The target is human Toll-like receptor 5 (TLR5).

Target sequence: YKYDAYLCFSSKDFTWVQNALLKHLDTQYSDQNRFNLCFEERDFVPGENRIANIQDAIWNSRKIVCLVSRHFLRDGWCLEAFSYAQGRCLSDLNSALIMVVVGSLSQYQLMKHQSIRGFVQKQQYLRWPEDLQDVGWFLHKLSQQI

Starting nanobody, numbered sequentially along the chain: EVQLVESGGGLVQPGGSLRLSCAASGFTFSDYLMGWFRQAPGQEREFVALIRFSGGSTVYSDSAKGRFTISRDNAKNTVYLQMNSLKPEDTGVYFCAAVEYMFEAEQEYDYWGQGTQVTVSS

Computed backbone of the complex, before any changes:
Amino acid sequence: YKYDAYLCFSSKDFTWVQNALLKHLDTQYSDQNRFNLCFEERDFVPGENRIANIQDAIWNSRKIVCLVSRHFLRDGWCLEAFSYAQGRCLSDLNSALIMVVVGSLSQYQLMKHQSIRGFVQKQQYLRWPEDLQDVGWFLHKLSQQI
Amino acid sequence: EVQLVESGGGLVQPGGSLRLSCAASGFTFSDYLMGWFRQAPGQEREFVALIRFSGGSTVYSDSAKGRFTISRDNAKNTVYLQMNSLKPEDTGVYFCAAVEYMFEAEQEYDYWGQGTQVTVSS
């Protein structure tokens, strides 16, 4: 694989993704970091079809990390990418899709969305902590799944 | 349009108490962490307190611990700061702020109020 993980997220969440995840995990942010990550704002090919870039990112990445916020759930491209990544997981026989919930989304609110419902029912997701003191533990847990 | 409007500031004697309020509009209040900051003249703005979405968890600066209590009423879209045992060093402009997600202690919040003056003096 070209990348350890593709980070799929709404562009409205980019400031959070950069400071919370990329700064600590991505080798291009620091050579002390562990993973070669892919995300749209840096790694997509300008001028190519967005869905083609998403499909290429999914197939060229060992893992797919979907950062599910209220902005993610309102973005048709993010939901399409989630569904497409699930199709890859079935053909690979391994779970390559990692779901992370961000913000004040309850399980009831998450269950309203058919695309993610299977993951929500199984409680197959990590939740970004509200307490900064738990961020290190979260990053460790996420790193174990990548 | 997002608005955060602080009220309840004023002049108080050392040892006194004051309750600040911040009324929020223009966004889904229950989706945001709410915080209080303060700034004395010529000083950088400093963190005072933070309260999570449902009000069950709070964080305080060292100077606020044991004296100040942050609370929120999601039905009224309002966050409060109860300040007890006030000291002259608590003097400053107090700002209400809102943010969706925390990732570091010194991060810029998404929305800010205009502030309310608190003066602790004889």

All structures and binding effects here are predicted from modelled interfaces, not measured.

## Trial 1: R52K

The binder's R52, in CDR2, packs against target E130 and D131, forms salt bridges with both, and hydrogen-bonds to the E130 backbone. When R52K is introduced into the starting design, predicted binding holds steady.

Lysine keeps the E130 packing and the D131 salt bridge but loses the other contacts, which suggests that they add little net benefit. The starting design remains the running best.

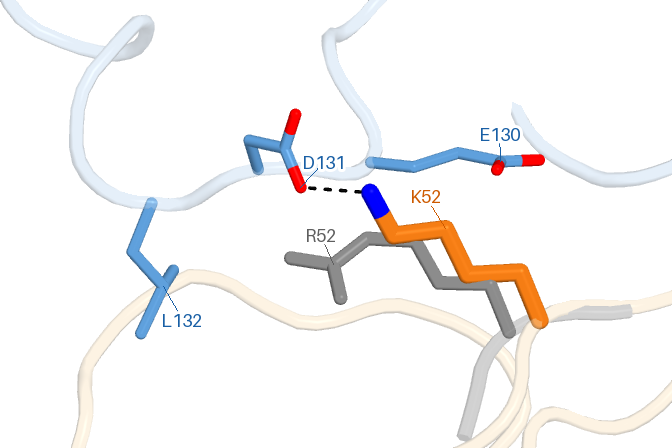
R52K beside target E130, D131 and L132, with the old side chain gray, the new one orange and the target's residues blue. The close-ups each come from a single predicted structure, whose polar contacts are dashed; the discussion ignores those that don't recur across predictions.

## Trial 2: R52H

The same arginine, paired with target E130 and D131, now becomes a shorter, mostly neutral histidine. With R52H, the computed verdict is a slight impairment.

Histidine rests against E130 without salt bridges. Binder S30 and S57 gain contacts, while F53 loses target E130 and F103 loses target W16 and A20. The losses may narrowly outweigh the gains, and the mutation is dropped.

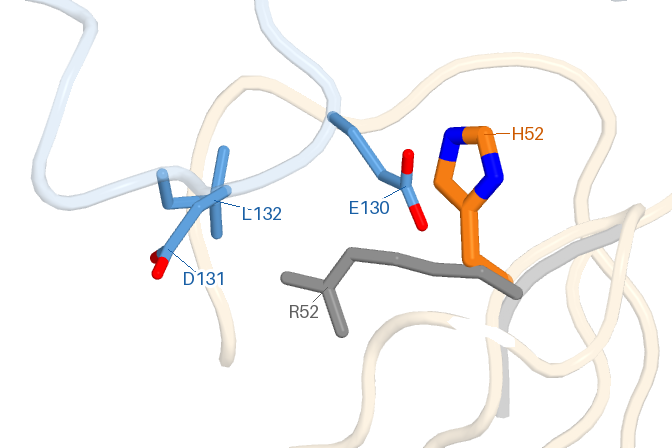
R52H beside target E130, D131 and L132.

## Trial 3: A105K

Binder A105, in CDR3, only grazes target L132. The A105K variant is predicted to be a far worse binder than the running best.

No reliable bound arrangement emerges, so there are no new contacts to explain the result. A positive charge may be poorly tolerated in this part of the loop. Alanine stays.

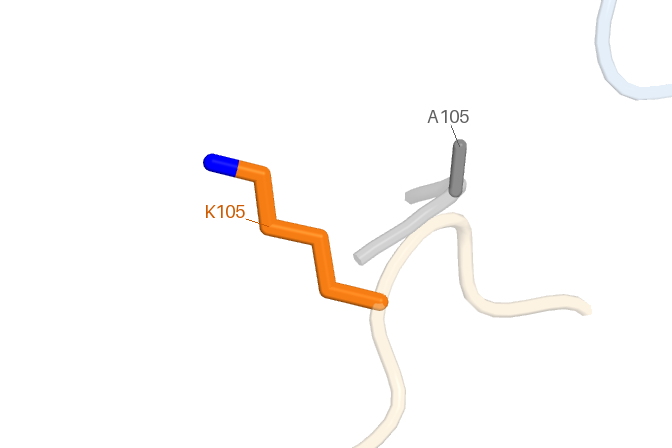
A105K, with the previous binder laid onto the new pose and no target residue close enough to be drawn.

## Trial 4: R52T

This mutation replaces the binder arginine that bridges to target E130 and D131 with a small, hydroxyl-bearing threonine. Versus the running best, R52T is predicted to bind better.

Threonine packs against E130 and hydrogen-bonds to it, and the backbones of binder F53 and S54 now bond to E130 too. Binder D31 gains packing against target S104, although F53 loses target G103. A compact set of hydrogen bonds around E130 seems to serve better than salt bridges from a long, flexible side chain. R52T is carried forward.

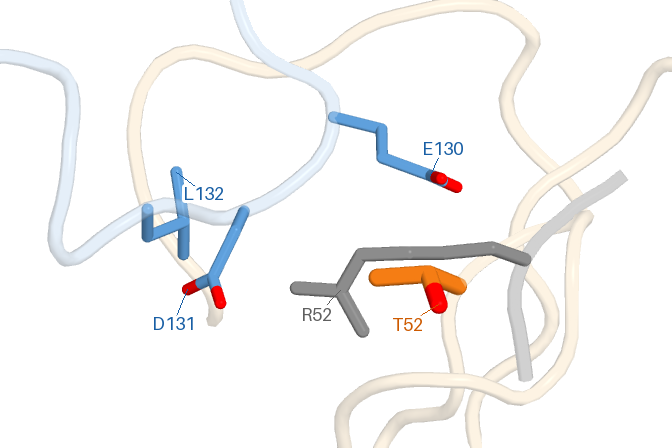
R52T beside target E130, D131 and L132.

## Trial 5: S57T

Binder S57, in CDR2, hydrogen-bonds to target D131. When S57T enters the running best, predicted binding declines sharply.

The complex can no longer be modelled with confidence. Threonine retains the hydroxyl, so its extra methyl group may crowd the site or turn that hydroxyl away from D131. Serine is retained.

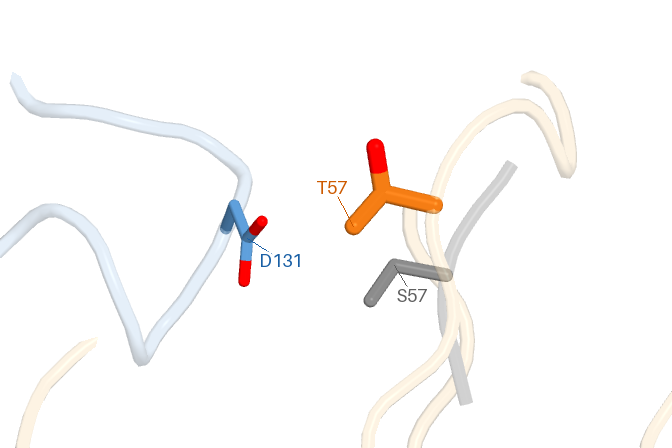
S57T beside target D131.

## Trial 6: L33N

Binder L33, in CDR1, makes only glancing contact with target E130. With L33N, the computed verdict is a large impairment.

The variant has no convincing placement on the target. Asparagine may be too small and polar to fill the space that leucine occupies, though no contacts are available to confirm this. The mutation is dropped.

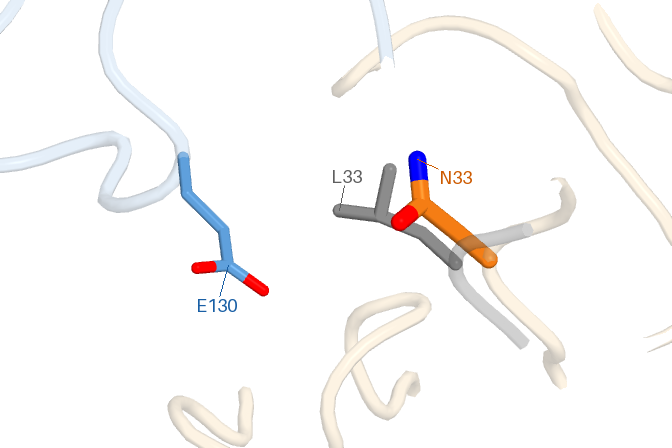
L33N beside target E130.

## Trial 7: L33Y

The same leucine, at the edge of target E130, now becomes tyrosine. The L33Y variant is predicted to be a far better binder than the running best.

Tyrosine lies against E130 and hydrogen-bonds to its backbone. Binder F53 regains target G103, and binder Y101 exchanges its contacts with target D13 for packing against H71. Together with L33N, this suggests that the position rewards bulk and reach: the ring fills space while delivering a hydroxyl to the target. L33Y joins R52T in the running best.

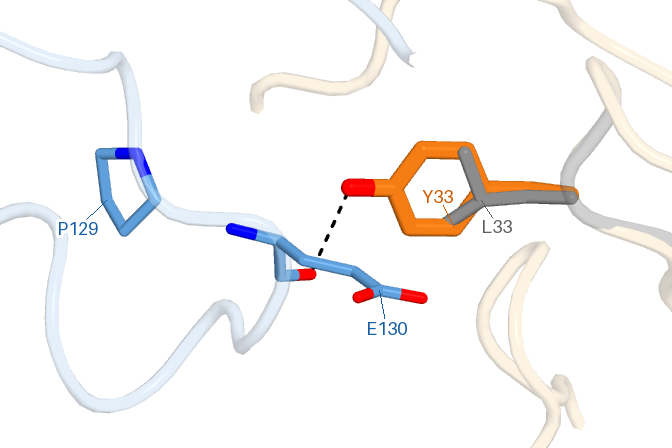
L33Y beside target P129 and E130.

## Trial 8: F53Q

Binder F53, in CDR2, covers target G103, S104 and E130, and its backbone hydrogen-bonds to E130. Versus the running best, F53Q is expected to bind far worse.

No dependable complex is obtained. Glutamine could in principle make the same backbone bond, so the likelier cause is loss of the flat, nonpolar ring against the target's loops. Phenylalanine stays.

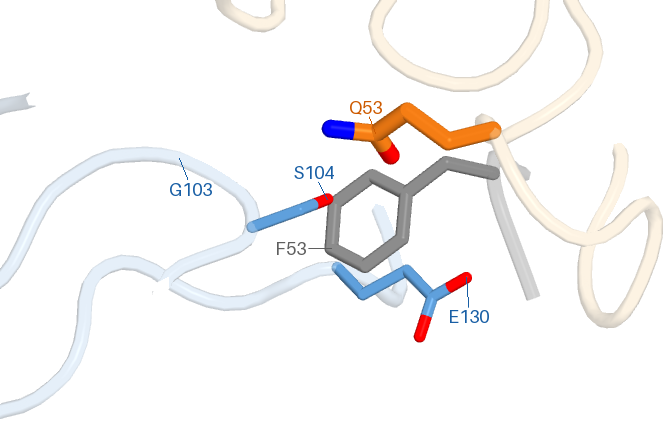
F53Q beside target G103, S104 and E130.

## Trial 9: E100K

Binder E100, in CDR3, forms a salt bridge with target R70. When E100K is introduced, modelled binding falls steeply.

Lysine hydrogen-bonds to target H71, but the salt bridge is gone. Among other shifts, binder Y101 loses its packing against target S69 and H71 and regains a hydrogen bond to D13. Placing a positive charge near R70 probably costs more than the new contacts return. Glutamate is retained.

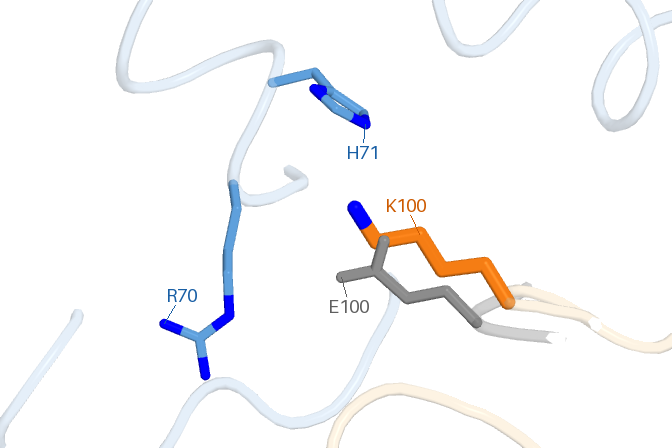
E100K beside target R70 and H71.

## Trial 10: E104Y

Binder E104, in CDR3, just brushes target L132. With E104Y, the predicted verdict is essentially no change.

Tyrosine makes the same marginal contact. Its ring apparently finds no useful surface, and a negative charge seems dispensable here. The running best is unchanged.

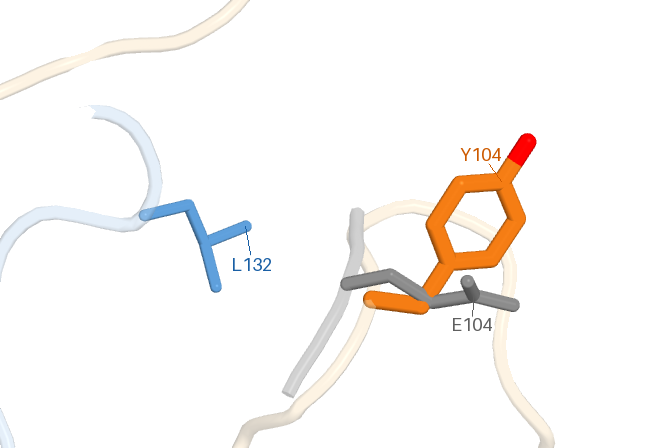
E104Y beside target L132.

## Trial 11: E104D

The same glutamate, on the fringe of target L132, is now shortened by one methylene group. The E104D variant is predicted to be a slightly better binder than the running best.

Aspartate also hardly reaches L132, so its own contacts do not explain the gain. Binder Y101, however, gains a hydrogen bond to the backbone of target R70 while losing its packing against H71. A small adjustment of CDR3 may be responsible. E104D is carried forward with L33Y and R52T.

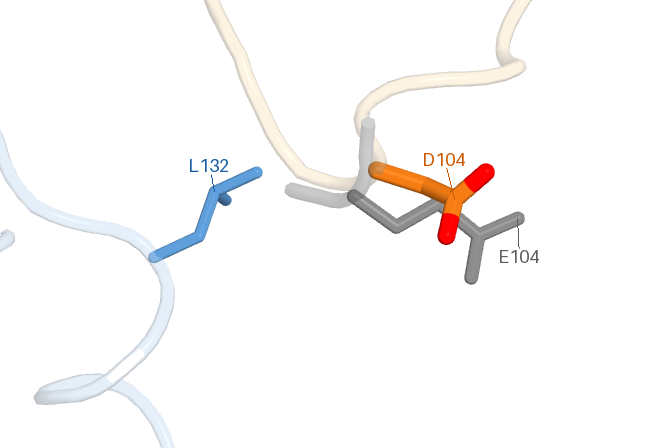
E104D beside target L132.

## Trial 12: D31S

Binder D31, in CDR1, forms a salt bridge with target R70 and both packs against and hydrogen-bonds to target S104. Versus the running best, D31S is predicted to bind about equally well.

Serine hydrogen-bonds to both R70 and S104, which plausibly compensates for the lost charge pairing. With no clear gain, aspartate stays.

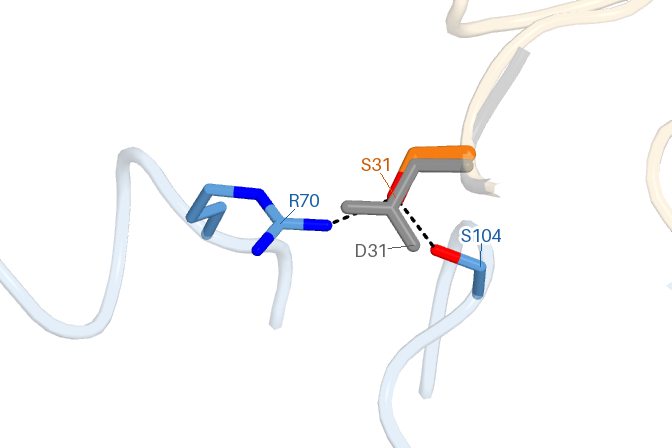
D31S beside target R70 and S104.

## Trial 13: A105M

Binder A105, still in faint contact with target L132, becomes methionine. When A105M is introduced, computed binding stays about level.

Methionine engages L132 no more closely, and binder D31 loses its packing against target S104. Because a long neutral side chain is tolerated, the A105K result more likely reflects charge than size. A105M is not kept.

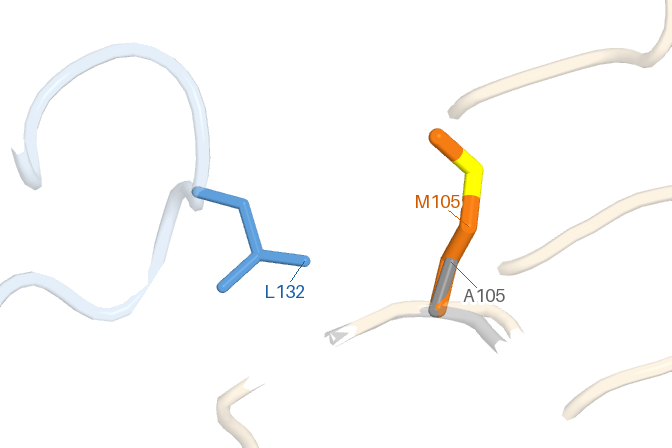
A105M beside target L132.

## Trial 14: F103M

Binder F103, in CDR3, sits against the helical target residues W16, N19 and A20. With F103M, the verdict for predicted binding is a severe impairment.

Methionine keeps A20 but leaves W16 and N19 for target H24, W128 and V135. Binder L50 gains target L132, while binder Y101 loses its bond to target R70 and binder D31 its packing against target S104. The rigid aromatic ring probably seats the loop in a way that a flexible chain cannot, even one that finds other partners. Phenylalanine stays.

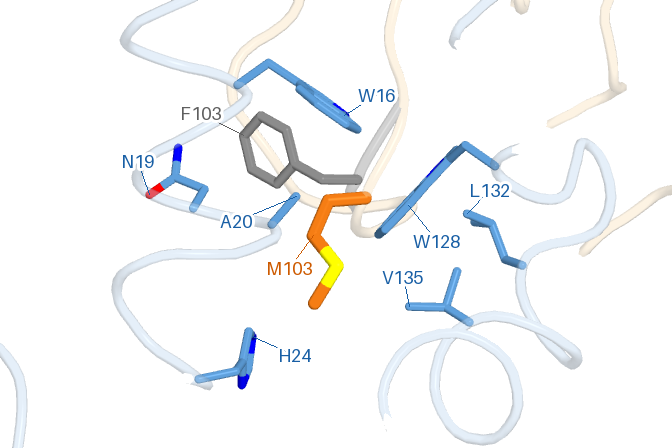
F103M among target W16, N19, A20, H24, W128, L132 and V135.

## What the predictions favor

The best design overall is L33Y/R52T/E104D. Its interface is modelled with confidence, and it is predicted to bind far better than the start.

Final sequence: EVQLVESGGGLVQPGGSLRLSCAASGFTFSDYYMGWFRQAPGQEREFVALITFSGGSTVYSDSAKGRFTISRDNAKNTVYLQMNSLKPEDTGVYFCAAVEYMFDAEQEYDYWGQGTQVTVSS

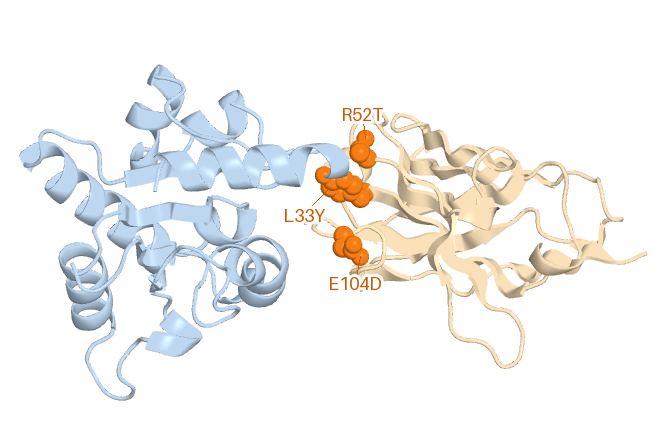
The whole final complex, with the target pale blue, the binder pale orange and the L33Y/R52T/E104D side chains as orange spheres.

The predictions favor surrounding target E130 with close packing and neutral hydrogen-bond partners. On the binder, this means a tyrosine at 33 to reach the target backbone, a small threonine at 52, and F53 and S54 bonding alongside. The ring of F53 also covers target G103 and S104, while an unbranched serine at binder position 57 meets target D131.

In CDR3, they favor an acid at 100 facing target R70 and an aromatic ring at 103 against target W16, N19 and A20. Between these, binder Y101 packs against target W16, S69, V102 and G103, and binder M102 bonds through its backbone to target W16 and W128, though neither position is varied here. Other binder positions are more forgiving: 31 accepts aspartate or serine, 104 slightly prefers aspartate, and 105 accepts alanine or methionine.

The binder changes that the predictions most disfavor are a flexible chain in place of the ring at 53 or 103, lysine at 100 or 105, a short polar residue at 33, and branching at 57.